# Interface substitutions in a minibinder against a curlin-associated protein

The target was a curlin-associated protein from Alphaproteobacteria.

Target sequence: MTKAYHIKTAALALLIGVGAASTSFADSNRVSISQFGRDHSIGASQGGQYNRLNVFQRGHSNLSIHTQDGRRNSVSVEQSGRMNDAVTGQIGRNNRSVTGQSGRYNNSVTTQSGRCNIAGVAQFGRNNTADVDQAGKCNAVGVIQTGNGNHATSRQSGRGNVSVIVQD

Starting binder: MTVEEFFEKGKEIVAKLVEVPDEDSKEFQELQDKFEKLTKQAAKDFKKSAEENKANGIHRKKTRILLLQN

The predicted pose of the binder on its target:
Amino acid sequence: MTKAYHIKTAALALLIGVGAASTSFADSNRVSISQFGRDHSIGASQGGQYNRLNVFQRGHSNLSIHTQDGRRNSVSVEQSGRMNDAVTGQIGRNNRSVTGQSGRYNNSVTTQSGRCNIAGVAQFGRNNTADVDQAGKCNAVGVIQTGNGNHATSRQSGRGNVSVIVQD
Amino acid sequence: MTVEEFFEKGKEIVAKLVEVPDEDSKEFQELQDKFEKLTKQAAKDFKKSAEENKANGIHRKKTRILLLQN
């Protein structure tokens, strides 16, 4: 039986590239980047295997910086509007982060270390800040900000912790 | 949905997730997908609620935080 080696790792379009093609297993990491509009910036690094990164940017001047180190980590980011900043760091295994920003000057930082941590951040409006830090096993957080000038911080350590933050 | 419903459903998903022995399994991935879908649906519901409050002249800021800590 032959291995399913035909899966291709997309090269990072902006020469960020360190994680995309460093080994024969580079095919196992996946990157999808879509930029619509002007002046967007993306920096990304994938180390290890089977990590997935999806970034969609629309509008102008949105910034995304994402680092994955480990196995089966997933980042999905959708930015619509202007001057939105999203930063994600994942170390370990089976960590999942989903970030949606719609509006302007929204700032999201998500840091996950360990296994099975899952974070969802949704920001609608202006000048909202979300800072999420998960360390351990199977911690979950949802942050939803629908107004202006909201600030949320969540720090989870341990196993099976759940946080939900909703601000308007 | 309400903030309380979001939190209770999130807790149910995490309780199942911690019990899955093979974290590379399809079952594990489906549970993570469920939490992601739950959060996306909550985001839609709370965005809609915020828009309705504006239309009805309600302008008070409100913060709801629910935590399960082990």

All structures and binding changes reflect a model's prediction for each variant's interface, and none was measured.

## The two helices and neighbouring contacts

The first mutant combined F6K, V14L and A43V. In the binder's first helix, F6 lay against target I144 and V164, and V14 against target G160 and V162; in the second, A43 met target F124 and I144. The mutant ranked far lower, leaving the starting binder as the working design. It could not be placed reliably on the target, so a buried lysine charge and crowding by larger side chains both remained possible causes.

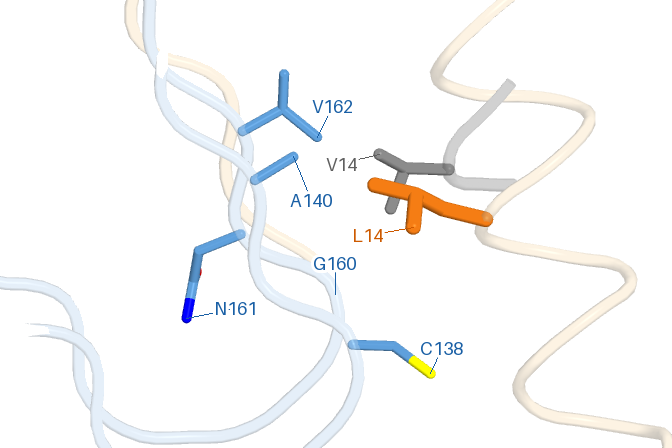
V14L near target C138, G160 and V162, with the old side chain in gray, the new in orange and target residues in blue. Dashes in these pictures mark polar contacts in a single prediction; some don't hold up in repeat predictions, and the text doesn't count them.

T39H replaced a second-helix threonine that touched only target G120. The modelled interface improved greatly, and this mutant became the working design. Histidine hydrogen-bonded to the backbone of target G120 and V143 and fitted against G120, V121, A122 and G142. These small target residues probably left a hollow with accessible backbone, suited to a polar ring that reached farther than threonine.

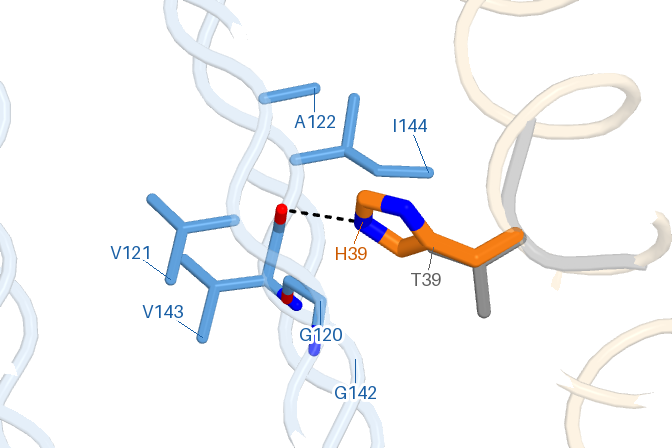
T39H among target G120, A122, G142 and V143.

Q32W, F46W and R64M came next. In the second helix, Q32 bonded to the backbone of target N94 and touched R96 and I118, while F46 rested on target I144 and V166. R64, in the binder's strand, paired with the backbone of target V166 and formed a salt bridge with D168. The combination was predicted to diminish binding and was set aside. W46 gained hydrogen bonds to target T146 and Q167, but W32 lost its hydrogen bond and M64 the salt bridge. Those polar losses may have outweighed the gains.

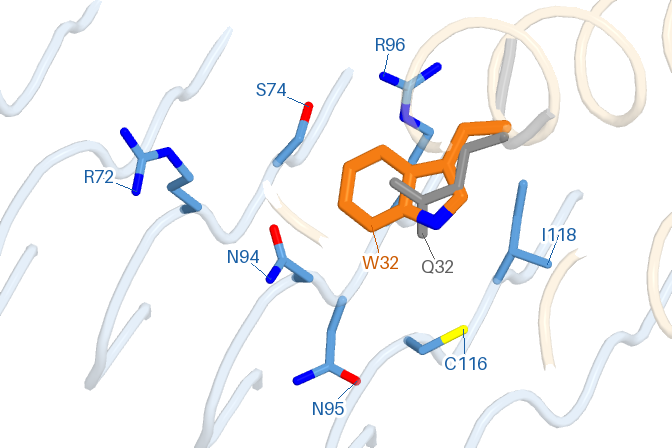
Q32W beside target N94, N95, R96 and I118.

V18E altered a first-helix residue that touched target C138 and bonded through its backbone to R159. The ranking was essentially unchanged, and valine stayed. Glutamate kept the C138 contact and formed a salt bridge with target R159, which perhaps only repaid the cost of drawing the charges out of water.

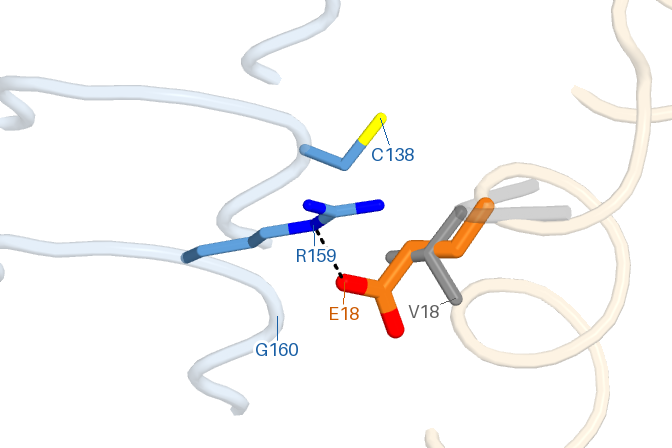
V18E with target C138, R159 and G160.

E36V was paired with K62I. Second-helix E36 formed a salt bridge with target R96 and touched V98, while loop residue K62 paired with the backbone of target D168. Predicted binding held level, and neither substitution was kept. V36 lay against target R96 and V98, whereas I62 only grazed Q167 and D168. Nonpolar contact may have compensated for the lost polar bonds.

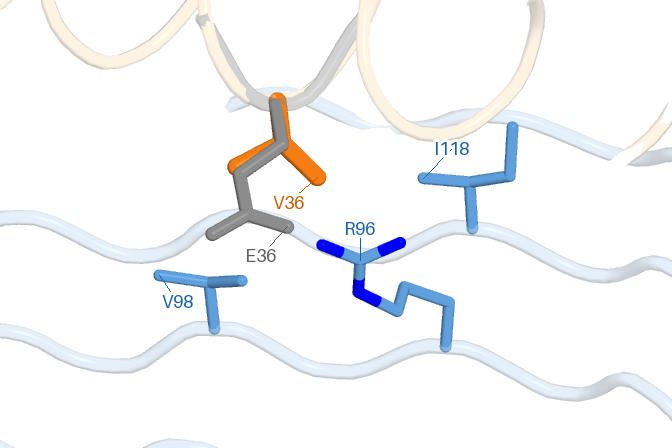
E36V facing target R96, V98 and I118.

V14I and L67M changed the helix residue over target G160 and V162 and a strand residue resting on target S163. This mutant ranked alongside the working design without replacing it. I14 additionally reached target A140, while M67 made only marginal contact. Position 14 apparently had room for a slightly larger side chain branched like valine.

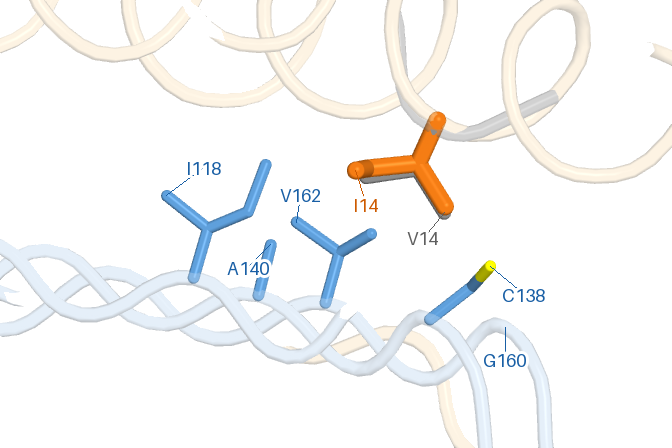
V14I near target A140, G160 and V162.

K47L replaced the second-helix lysine lying against target F124. The modelled interface neither improved nor deteriorated, and lysine remained. Leucine met the same ring, suggesting that the contact relied on hydrocarbon rather than charge.

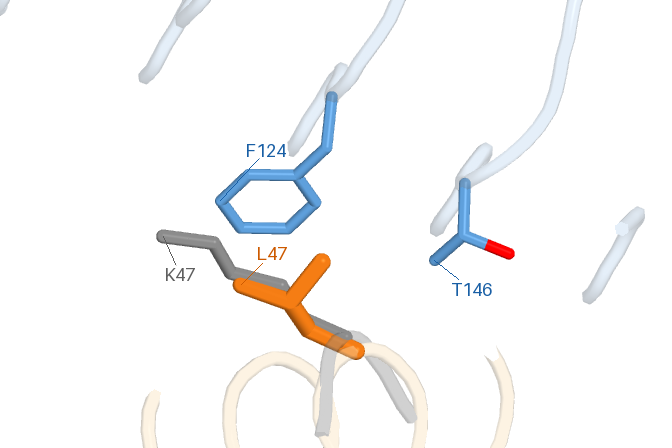
K47L beside target F124 and T146.

## The binder's terminus and nonpolar contacts

N70T changed the binder's last residue, which hydrogen-bonded to the backbone of target R159 and G160 and, through its own backbone, to N161. Predicted binding was much the same, and the substitution was dropped. Threonine lost only the G160 bond, which probably contributed little at a chain end.

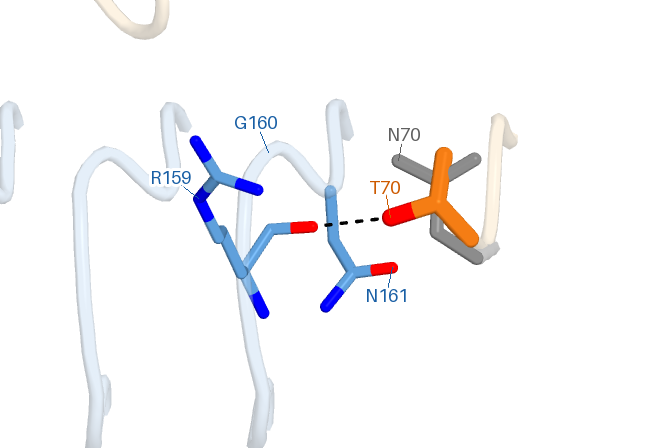
N70T with target R159, G160 and N161.

V14F and A43V revisited the helix positions facing target G160 and V162, and target F124 and I144, respectively. The modelled interface deteriorated severely, and the pair was discarded. No dependable binding arrangement remained to inspect. A43V had now appeared in both collapses, suggesting a tight space at position 43. However, both mutants also enlarged residue 14, where leucine or phenylalanine might have clashed although isoleucine fitted.

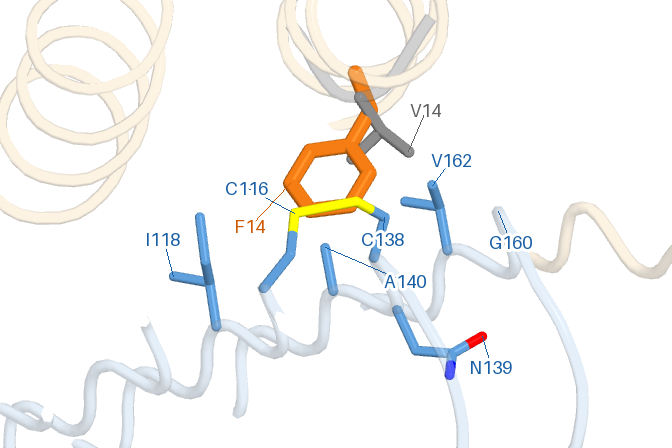
V14F among target I118, C138, A140 and V162.

D33N and K47Y altered second-helix residues that formed a salt bridge with target R96 and touched target F124, respectively. The ranking hardly moved, and neither was adopted. N33 still hydrogen-bonded to R96 and Y47 still met F124, so each seemed an adequate stand-in.

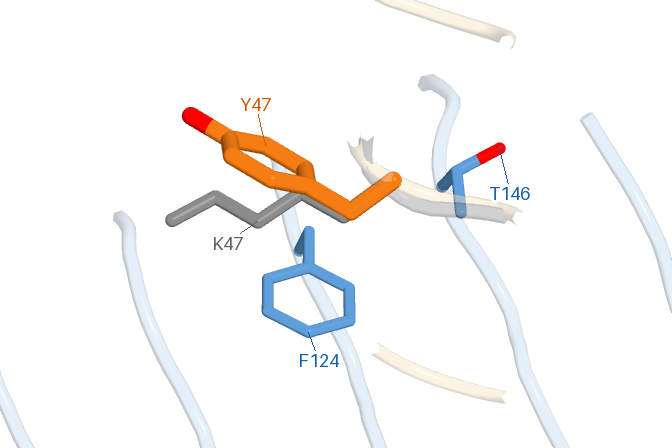
K47Y near target F124 and T146.

L68V shortened a strand residue whose backbone paired with target V162. It had no clear effect on predicted binding, and leucine was retained. Valine only brushed V162; the contacts did not explain why the looser pairing cost nothing evident.

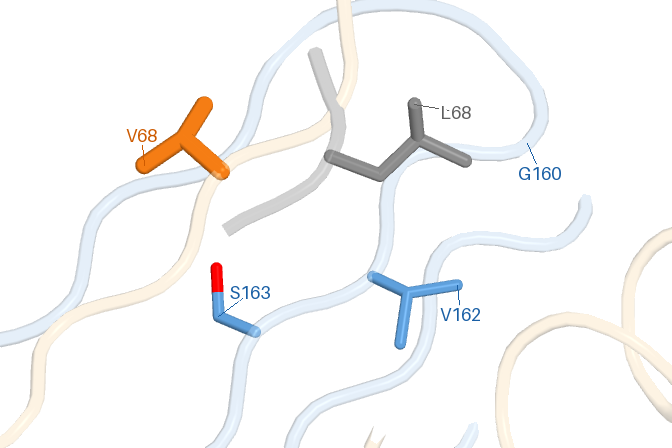
L68V alongside target G160, V162 and S163.

L17V and A43G trimmed the first-helix residue touching target C116 and the alanine facing target F124 and I144. The mutant ranked about level and was not carried forward. V17 touched both C116 and C138 of the target, while G43 retained little contact. Tolerance of glycine was consistent with position 43 needing mainly to stay small.

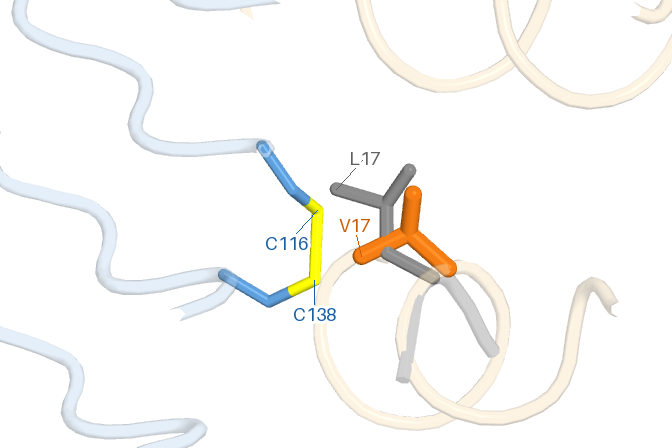
L17V beside target C116 and C138.

## The strand pairing and the second helix

E36A and R64Y replaced the residues that formed salt bridges with target R96 and D168, respectively. The modelled interface deteriorated, so the working design stood. A36 scarcely reached the target, and Y64 kept its backbone bond to target V166 and leaned on that residue, but both salt bridges were gone. Binder I65 also lost contact with target I165, as in the mutant containing R64M. Because E36V had been tolerated, suspicion fell on losing R64, although alanine may simply have been too small at position 36.

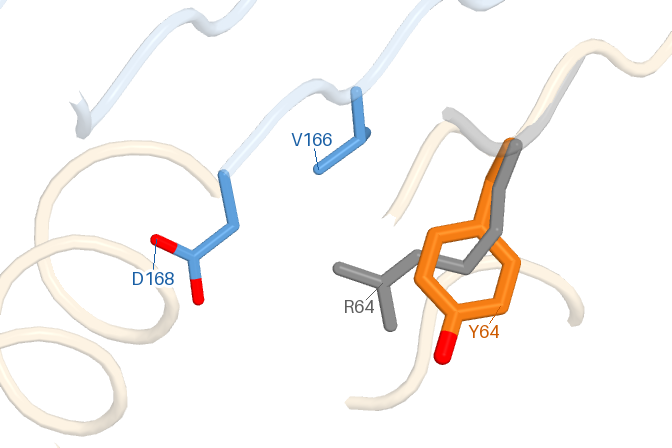
R64Y with target V166 and D168.

I65T and L66R changed adjacent strand residues: I65 lay against target I165, and L66 paired with the backbone of target V164. Together they were predicted to boost binding, and both entered the working design. T65 hydrogen-bonded to target Q167, while R66 paired with target V166 and formed a salt bridge with D168. The strand had thus slid by two residues. The preceding binder loop gave up its earlier contacts, instead bringing R60 to target D168 and T63 to target N150. The new alignment probably matched the target's polar, acidic end better, although neither substitution was tested alone.

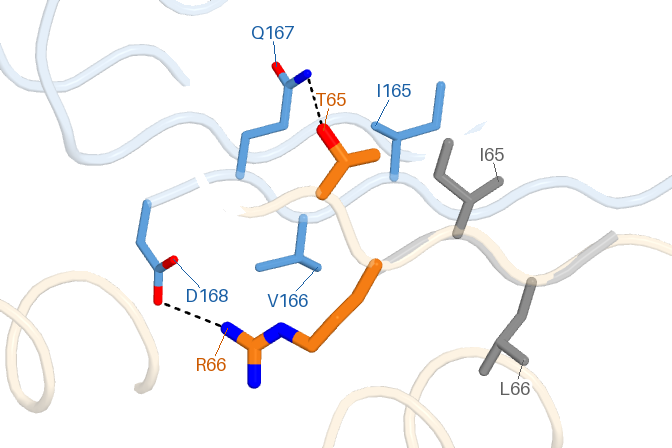
L66R and I65T near target I165, V166, Q167 and D168, with the old binder laid onto the new pose.

H39T and Q69N exchanged the histidine bonded to the backbone of target G120 and V143 and shortened a strand residue touching target S163. The mutant ranked lower and was set aside. N69 preserved its contact, but T39 touched only target G120 and made neither hydrogen bond. Given the earlier effect of T39H alone, removing histidine was the likely cause.

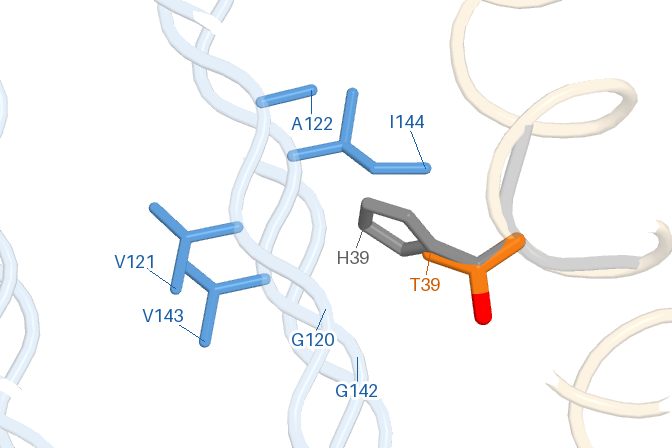
H39T among target G120, A122, G142 and V143.

## The first helix along the target's last strand

G10V added a side chain where the first helix had only grazed target V162. Predicted binding stayed about the same, and glycine was kept. Valine settled against V162, while binder F35 shifted from target A140 and V141 to A119 and G120. Contacts seemed to have been traded as much as added.

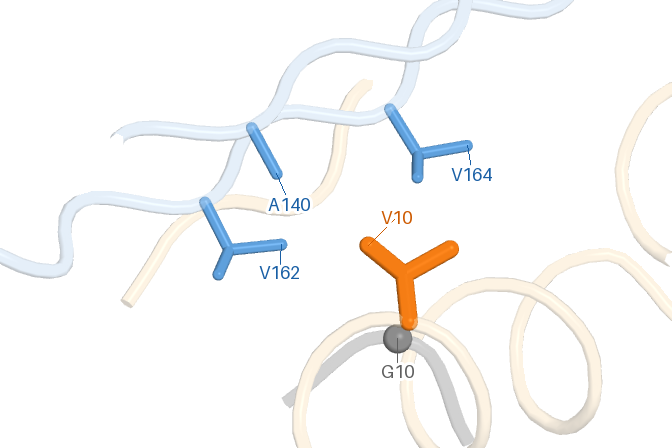
G10V near target A140, V162 and V164.

G10V was then combined with V18M and S49E. Binder G10 lay near target V162, V18 touched target C138, and second-helix S49 had no consistent partner. The modelled interface improved, and all three substitutions were adopted. V10 again met V162, M18 kept the C138 contact, and binder V14 now reached C138 too. E49 sat near target D168, a potentially repulsive pairing. A snugger first helix was plausible, but since G10V alone had been neutral, the gain appeared to need V18M, S49E or both, and the contacts did not settle which.

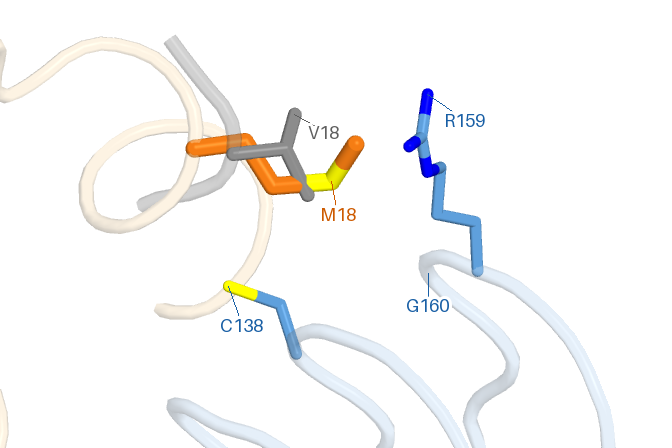
V18M beside target C138, R159 and G160.

## The whole interface

This last mutant was the best overall. Carrying G10V, V18M, T39H, S49E, I65T and L66R, it ranked far higher than the starting binder and had a confidently predicted interface.

Final binder: MTVEEFFEKVKEIVAKLMEVPDEDSKEFQELQDKFEKLHKQAAKDFKKEAEENKANGIHRKKTRTRLLQN

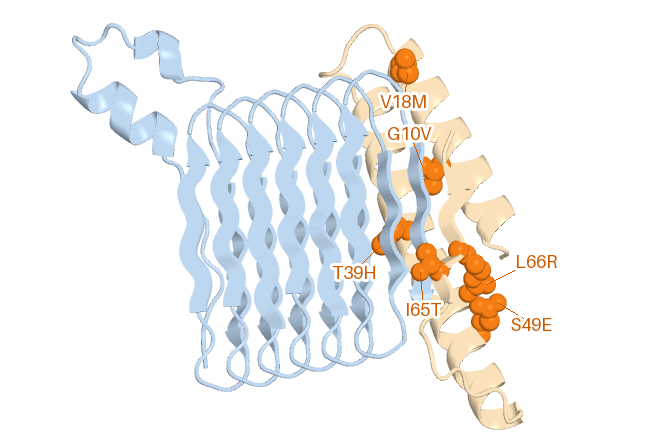
The final complex, with the target in pale blue, the binder in pale orange and side chains differing from the start as orange spheres.

The predictions favored two helices covering the target's strands, with a binder strand paired along its last one. The clearest preference was for histidine at binder position 39, reaching the backbone of target G120 and V143. Around it, binder F6, F7, V10, V14, L17, M18, F35 and F46 supplied nonpolar contacts, while E23, D24, D33 and E36 met target arginines. In the binder's strand, the predictions favored T65 and R66 together, facing target Q167 and D168, with R64 retained.

Positions 33, 47, 67, 68 and 70 accepted the alternatives tried without predicted gain. The warnings came from combined substitutions and were therefore less certain, but the predictions favored keeping position 43 small and position 14 as valine or isoleucine, and avoiding a charge at position 6, paired tryptophans at 32 and 46, and loss of the arginine at 64.